# Designing a nanobody against an IS110 family transposase

The target is an IS110 family transposase from Eubacteriales, and the sequence used may be only one domain of it.

Target sequence: MIKENFIYVGIDLHKETHTAVMIDCYNQKLGEITFPNRPADFPKLVTKVKKCNTDGKEVVYGLENAYGYGRALAVWLIDKGYLVKDVNTAISHRQAKHRGAMYRKSDSDDVEAIALATLNMLDKLPNACPNDAY

Starting nanobody, numbered sequentially along the chain: QVQLVETGGGLVQAGGSLRLSCATSGFDIDDRNLGWYRQAPGKERELVASIRVNGKTNYADSVKGRFTISRDNAKNTISLEMNSLKPDDTAVYYCNIVRLGYIRPRNWGQGTQVTVSS

The two are predicted to dock like this:
Amino acid sequence: MIKENFIYVGIDLHKETHTAVMIDCYNQKLGEITFPNRPADFPKLVTKVKKCNTDGKEVVYGLENAYGYGRALAVWLIDKGYLVKDVNTAISHRQAKHRGAMYRKSDSDDVEAIALATLNMLDKLPNACPNDAY
Amino acid sequence: QVQLVETGGGLVQAGGSLRLSCATSGFDIDDRNLGWYRQAPGKERELVASIRVNGKTNYADSVKGRFTISRDNAKNTISLEMNSLKPDDTAVYYCNIVRLGYIRPRNWGQGTQVTVSS
Repeated sequence: MIKENFIYVGIDLHKETHTAVMIDCYNQKLGEITFPNRPADFPKLVTKVKKCNTDGKEVVYGLENAYGYGRALAVWLIDKGYLVKDVNTAISHRQAKHRGAMYRKSDSDDVEAIALATLNMLDKLPNACPNDAY
Repeated sequence: QVQLVETGGGLVQAGGSLRLSCATSGFDIDDRNLGWYRQAPGKERELVASIRVNGKTNYADSVKGRFTISRDNAKNTISLEMNSLKPDDTAVYYCNIVRLGYIRPRNWGQGTQVTVSS
């Protein structure tokens, strides 16, 4: 896989809200957004990603816990034909440690680690299949 | 959900032309790489033309210079203009979202038959 052809969207999934960070293949932050965990608000994510994707690259969404609080978002993205990857919690914790999470005392370090994991492990991460779990 | 409906196929004499159209629904195409595939009997489905979000196109060597892919993001349609058709172009033609590299697309339409007689 040619990593330069993608932008990477890491999403930290919570009961009431989700936070997404967009990065390029050089780990440069392109933007971020927090939005409610409600289907009516999911288009806000895609709108923000389109604004950050000025070069027309393919988008990869990396979701931690796509089978829990993120299930509705994962299903919605897959139904829209987006590429959605399942980010293992152990992988995201390792990426947070490497980014120097001890220098930053905020939840944004978690979402940046998910984005970085999606970039670094693009060819190894499984596709999210939340509907198959039922 | 991604839905794709291919039209514009038919029977045509060698050297003739056809224009294929793909109506999409369930998603917007403005942020997708898109393409046309074809499948001849007993053969694997192959990508013959693609168009990226930024408008860059790519063609299989077998159709280069004869086929032209285009997109209309406002109408959610993809087109394939096929000129100088050959019997070897006979196939069922499909549109889809193009995944870069070895990732195969999933949500196929029924396709449109193109038959080129000599």

Every structure and every effect on binding described here was computed, not measured in an experiment.

## Step 1: R32W

R32 sits in CDR1 of the binder, and this swap replaced its long, positively charged side chain with tryptophan's large aromatic one. The first parent was the starting design itself. Its placement on the target was too uncertain to say what R32 touched.

The swap was predicted to destabilize the complex, so the starting design remained the parent. The tryptophan version was not placed reliably either. With no trustworthy contacts on either side of the comparison, the structures do not explain the loss.

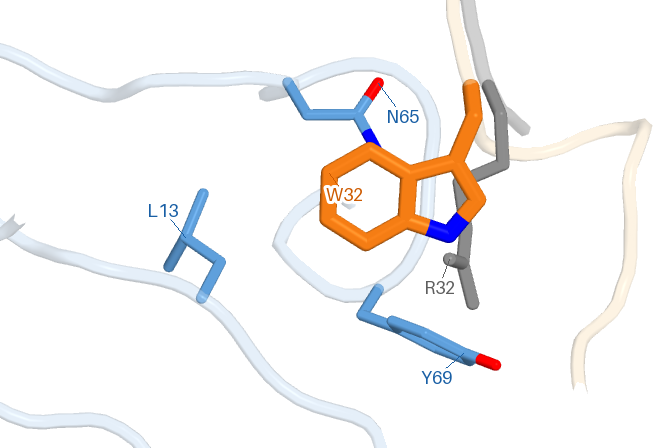
Close-up of R32W, with the old side chain in gray, the new one in orange and target residues L13, N65 and Y69 in blue; the old binder is laid onto the new pose. These views use one predicted model apiece and draw its polar contacts as dashes; some don't hold up in repeat predictions, and the text doesn't count them.

## Step 2: R32K and R104Y

The next variant changed two binder loops at once. R32 in CDR1 became lysine, which keeps the positive charge on a slimmer side chain, and R104 in CDR3 became tyrosine, which gives up the charge for an aromatic ring. Neither arginine had a dependable contact to lose, because the parent was still poorly placed.

Together the swaps were predicted to bind more tightly, and the double variant became the new parent. K32 now made a hydrogen bond to the backbone of the target's K80 and lay against G81 and Y82, in the loop that follows. Y104 settled on nothing in particular. The contacts therefore draw attention to K32, but R104Y was not tested alone, so the gain belongs to the pair.

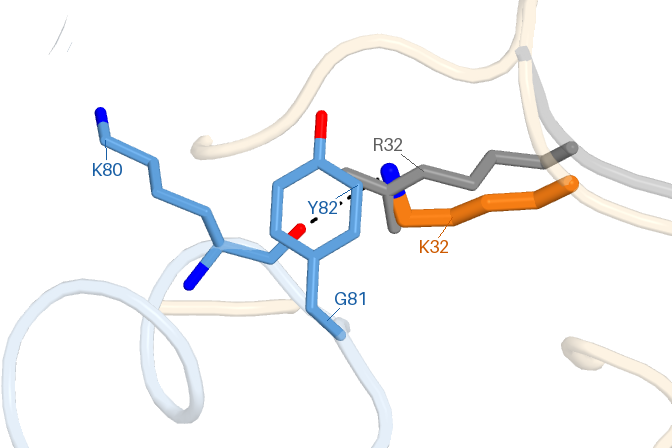
Close-up of R32K beside target residues K80, G81 and Y82.

## Step 3: V53Y and R99E

V53 in CDR2 rested against G56 in a target loop. R99 in CDR3 made a hydrogen bond to the backbone of G81. The swaps put a bulky aromatic ring at position 53 and reversed the charge at position 99.

This pair was predicted to bind much more weakly, and the parent stayed as it was. The model lost its confident placement of the binder, so the new side chains cannot be assigned contacts. One likely contributor is R99E, since a shorter, negatively charged side chain is a poor stand-in for arginine. The test does not separate it from V53Y.

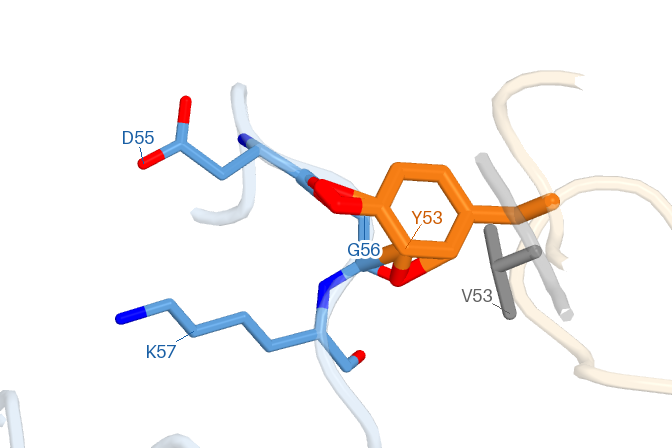
Close-up of V53Y beside target residues D55, G56 and K57.

## Step 4: K32R and L100F

K32 held its hydrogen bond to the backbone of K80 and its packing against G81 and Y82. In CDR3, L100 packed against N5 and F6 near the start of the target chain. One swap restored arginine at position 32, keeping the charge but adding bulk, and the other exchanged leucine for the larger, aromatic phenylalanine.

The combination was predicted to destabilize the complex strongly, and it was not carried forward. No reliable pose remained to show where R32 or F100 went. Both new side chains are larger than the ones they replaced, so crowding is a possible reason, though either swap could be responsible.

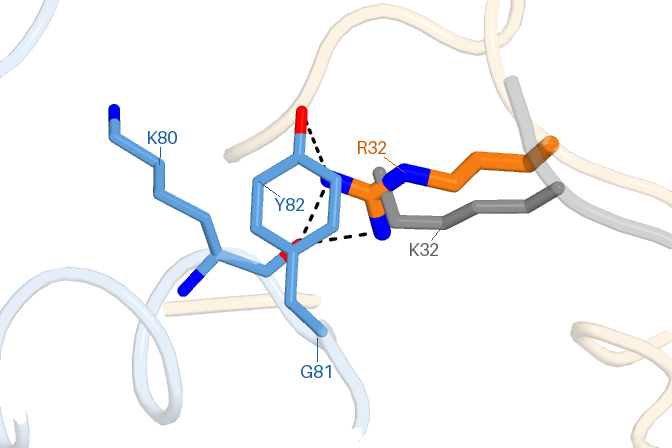
Close-up of K32R beside target residues K80, G81 and Y82.

## Step 5: R52Y

R52, in CDR2, made a hydrogen bond to N5 in a target helix. Tyrosine can also form hydrogen bonds, but it is uncharged and has a different shape and reach.

On its own, this swap was predicted to bind more weakly, and the parent was kept. Y52 found no lasting partner on the target. The likely reason is simply that tyrosine did not replace the arginine's contact with N5.

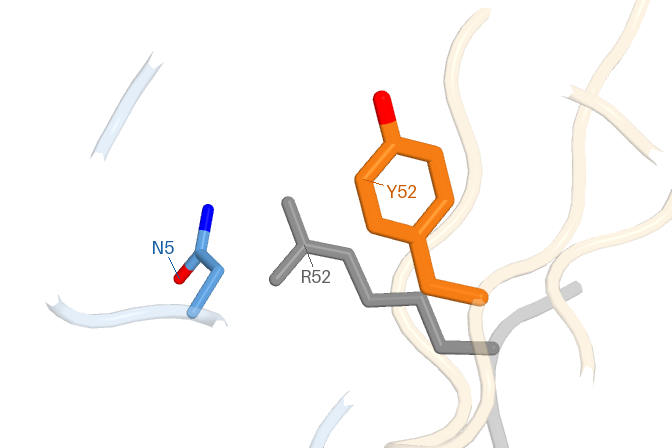
Close-up of R52Y beside target residue N5.

## Step 6: D30Q and V98Y

D30 in CDR1 formed a salt bridge with K50, a lysine in a target helix. V98 in CDR3 made only marginal contact with E58. Glutamine removed the negative charge at position 30, while tyrosine greatly enlarged the side chain at position 98.

The pair was predicted to destabilize the complex by a wide margin, leaving the parent unchanged. The binder could no longer be placed with confidence. Neutral glutamine cannot form a salt bridge with K50, which probably contributed, but the bulk added at position 98 may have mattered too.

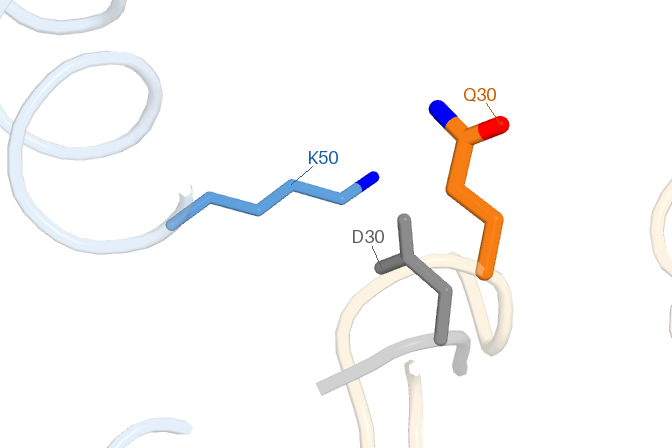
Close-up of D30Q beside target residue K50.

## Step 7: I103V

I103, in CDR3, packed against L83 in a target loop. Valine is also hydrophobic, only slightly smaller.

The swap was predicted to leave binding about the same, and the parent was retained. V103 left L83 and made slight contact with K85 and N127 instead. So similar a side chain may explain the small effect, and the contact with L83 does not look critical in this pose.

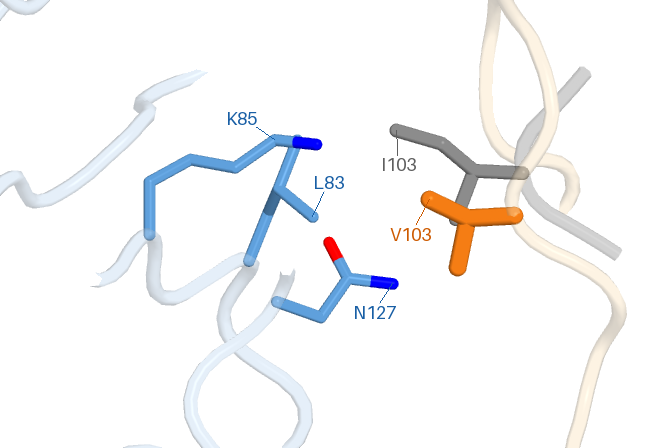
Close-up of I103V beside target residues L83, K85 and N127.

## Step 8: I97T

I97, near the start of CDR3, packed against G81 of the target. Threonine is smaller and brings a polar hydroxyl group to a position that had been purely hydrophobic.

This single swap was predicted to bind far more weakly, so I97 stayed in the parent. The confident pose disappeared, and with it any view of what T97 might touch. Because nothing else changed, the loss can be attributed to this position. The likely reason is the reduced hydrophobic surface beside G81.

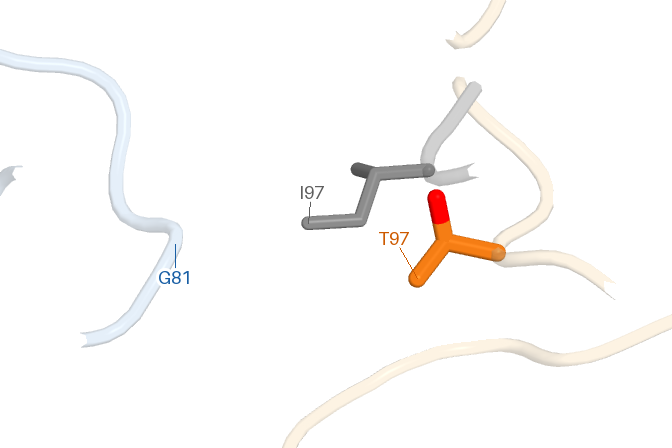
Close-up of I97T beside target residue G81.

## Step 9: R106Y

R106, late in CDR3, formed a salt bridge with the target's D132. Tyrosine removed the positive charge that this interaction requires.

Even so, no clear change in binding was predicted, and the parent carried on with R106. Y106 only grazed D132. The salt bridge apparently added little to the predicted binding in this pose.

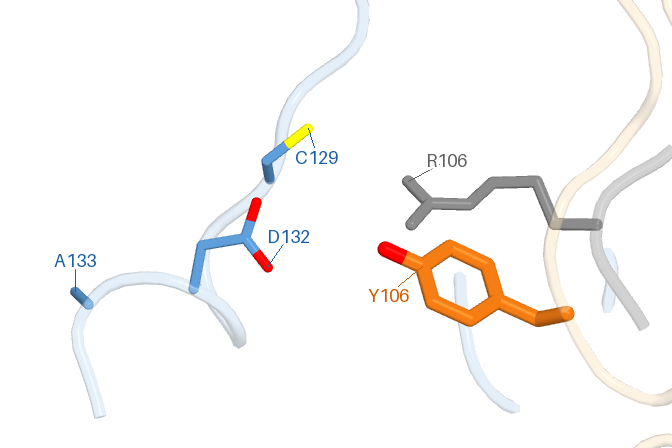
Close-up of R106Y beside target residues C129, D132 and A133.

## Step 10: D30N and R99N

This variant returned to two positions already seen. D30 formed its salt bridge with the target's K50, and R99 its hydrogen bond to the backbone of G81. Both became asparagine, which is polar but uncharged and, at position 99, much shorter.

The double swap was predicted to bind much more weakly, and neither change was kept. Once again the model gave no dependable placement. Losing a charge at both sites probably hurt, in line with the earlier pairs containing D30Q and R99E, but the two effects cannot be divided here.

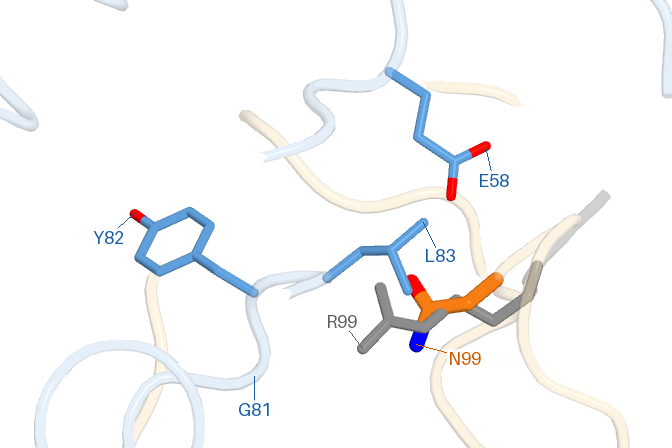
Close-up of R99N beside target residues E58, G81, Y82 and L83.

## Step 11: K32L and I103T

K32 still bonded to the backbone of K80 and packed against G81 and Y82, while I103 packed against L83. Leucine gave position 32 a hydrophobic, uncharged side chain, and threonine made position 103 smaller and more polar.

The result was predicted to be strongly destabilizing, and the parent stood. Neither new residue could be located reliably on the target. Leucine's side chain cannot make the hydrogen bond that lysine made, a likely part of the loss. I103T may have added to it, since only the milder change to valine had been tested alone.

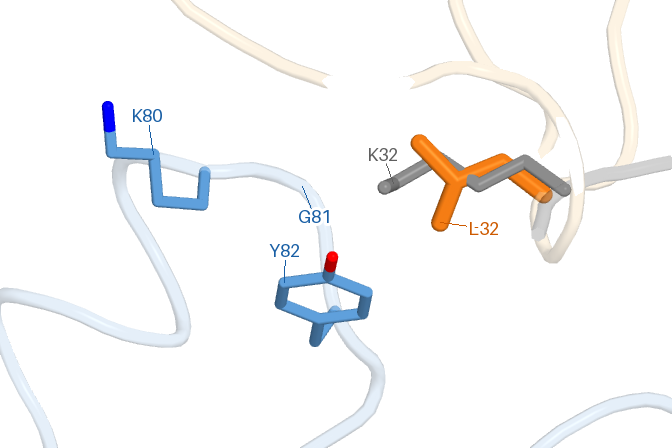
Close-up of K32L beside target residues K80, G81 and Y82.

## Step 12: V53P

V53, in CDR2, packed against G56. Proline is similar in size and still largely nonpolar, but its ring makes the backbone more rigid.

V53P was predicted to bind more tightly, and it became part of the new parent. P53 packed against G56, K57 and E58, a wider patch than valine had covered. Elsewhere, R52 now packed against N5, the backbone of N54 hydrogen-bonded with that of G56, and L100 reached L122. A stiffer loop may have favored this arrangement, although the contacts alone cannot prove it.

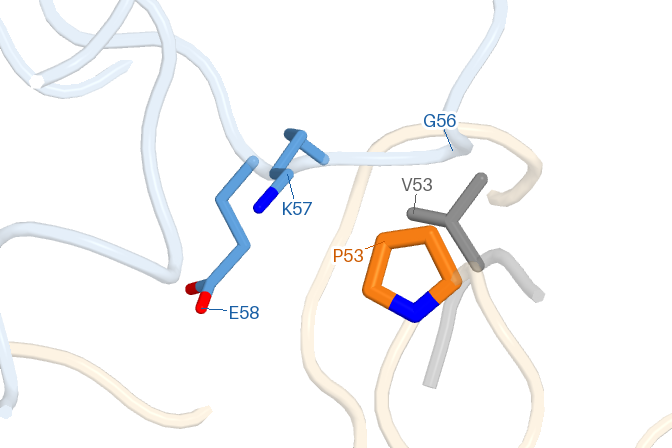
Close-up of V53P beside target residues G56, K57 and E58.

## Step 13: L100Q

In the new parent, L100 of CDR3 packed against four hydrophobic target residues: I2, F6, L83 and L122. Glutamine is polar and would not normally be expected to suit such surroundings.

The swap was nevertheless predicted to stabilize the complex, and Q100 was carried forward. It packed against M1 and gave up the leucine's contacts. The listed contacts do not explain the gain, so this result is best taken as an observation without a firm cause.

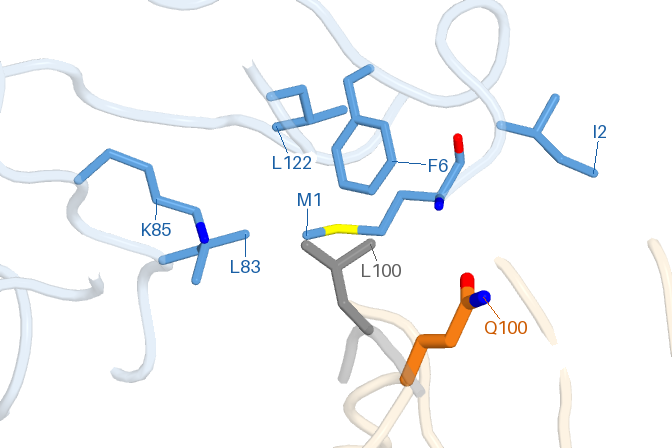
Close-up of L100Q beside target residues M1, I2, F6, L83, K85 and L122.

## Step 14: P53V and R99L

One swap returned position 53 to valine, and the other made R99 an uncharged leucine. In the parent, P53 packed against K57 and E58, while R99 bonded to the backbone of G81 and packed against L83.

The pair was predicted to bind far more weakly, so P53 and R99 both stayed. The binder shifted on the target. V53 kept only E58, L99 made slight contact with G81, and N33 gained a hydrogen bond to E58. Leucine's inability to replace R99's hydrogen bond is a likely factor, with the return to valine possibly adding to the loss.

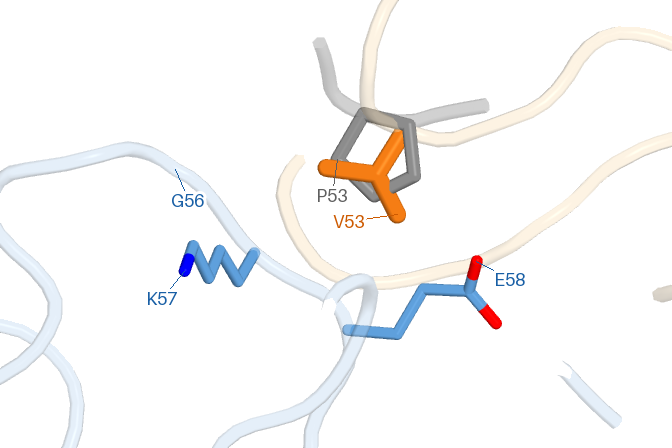
Close-up of P53V beside target residues G56, K57 and E58.

## Step 15: N33Y

N33, in CDR1, packed against E58 in a target strand. Tyrosine offered a larger, aromatic side chain at the same place.

Predicted binding was essentially unchanged, and the parent kept N33. Y33 also packed against E58, so the extra size brought no new partner, which fits the flat result.

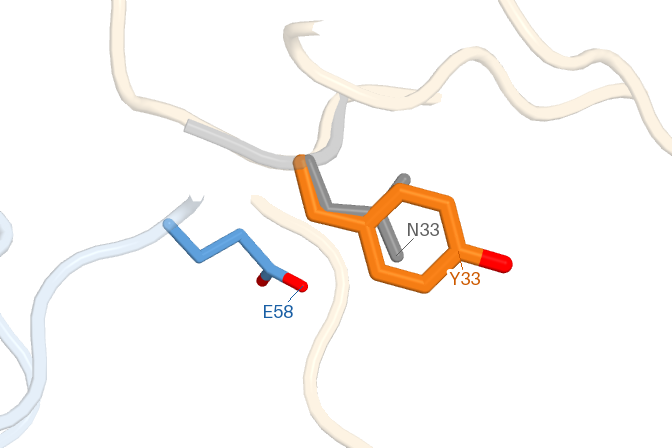
Close-up of N33Y beside target residue E58.

## Step 16: N33Y and R99L

Here N33Y was combined with R99L. N33 packed against E58, and R99 held its hydrogen bond to the backbone of G81 while packing against L83.

The double variant was predicted to bind more weakly, and the parent was unchanged. Y33 stayed on E58, L99 lost lasting contact with the target, and Y102 moved onto L83. Since N33Y alone had made no clear difference, the loss points to R99L. Leucine is hydrophobic enough to suit L83, but it cannot supply arginine's hydrogen bond.

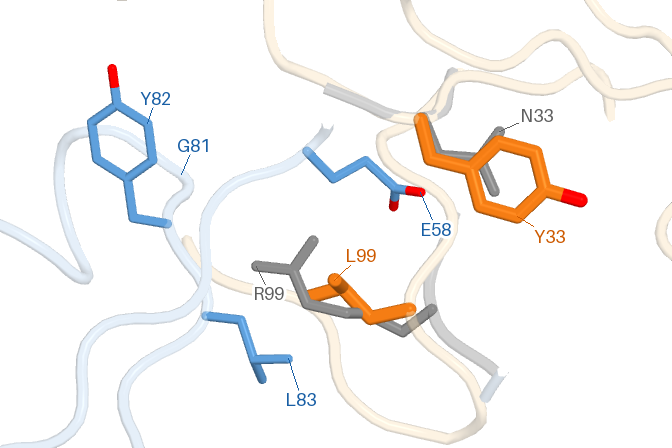
Close-up of R99L and N33Y beside target residues E58, G81, Y82 and L83.

## The resulting design

The best design carries R32K, V53P, L100Q and R104Y. It was predicted to bind far more tightly than the starting nanobody, with moderate confidence in the modelled interface.

Best design: QVQLVETGGGLVQAGGSLRLSCATSGFDIDDKNLGWYRQAPGKERELVASIRPNGKTNYADSVKGRFTISRDNAKNTISLEMNSLKPDDTAVYYCNIVRQGYIYPRNWGQGTQVTVSS

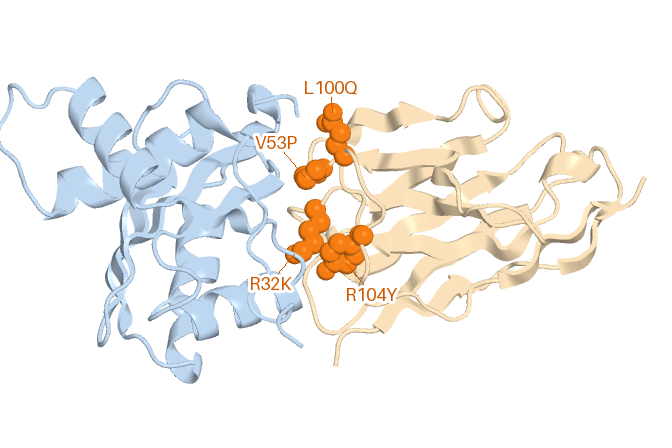
The whole final complex, with the target in pale blue, the binder in pale orange and the side chains that differ from the start as orange spheres.

## What this target wants from a binder

The predictions favor a long, positively charged side chain at position 99, where arginine reaches the backbone of G81 and packs against L83. Acidic, short polar and hydrophobic replacements all appeared in losing variants, and the leucine result is the clearest. At position 32, lysine is favored for its contacts with K80, G81 and Y82. Tryptophan lost when tested alone, while the evidence against arginine and leucine comes from pairs.

An acidic residue at position 30 suits K50, and D28 also forms a salt bridge with that lysine in the final model. Neutral replacements for D30 are best avoided, although they were tested only alongside other swaps. Position 52 favors arginine, which packs against N5 and pairs with E58 in the final model. Position 97 calls for a hydrophobic side chain beside G81, and threonine there was costly.

Proline is favored at position 53, against K57 and E58. Glutamine is favored at position 100, for reasons the contacts leave open. Positions 33 and 103 tolerated the single changes to tyrosine and valine, so they look like places to explore. R106 also tolerated tyrosine, but in an earlier parent; in the final model it pairs with D79, and that contact has not been tested.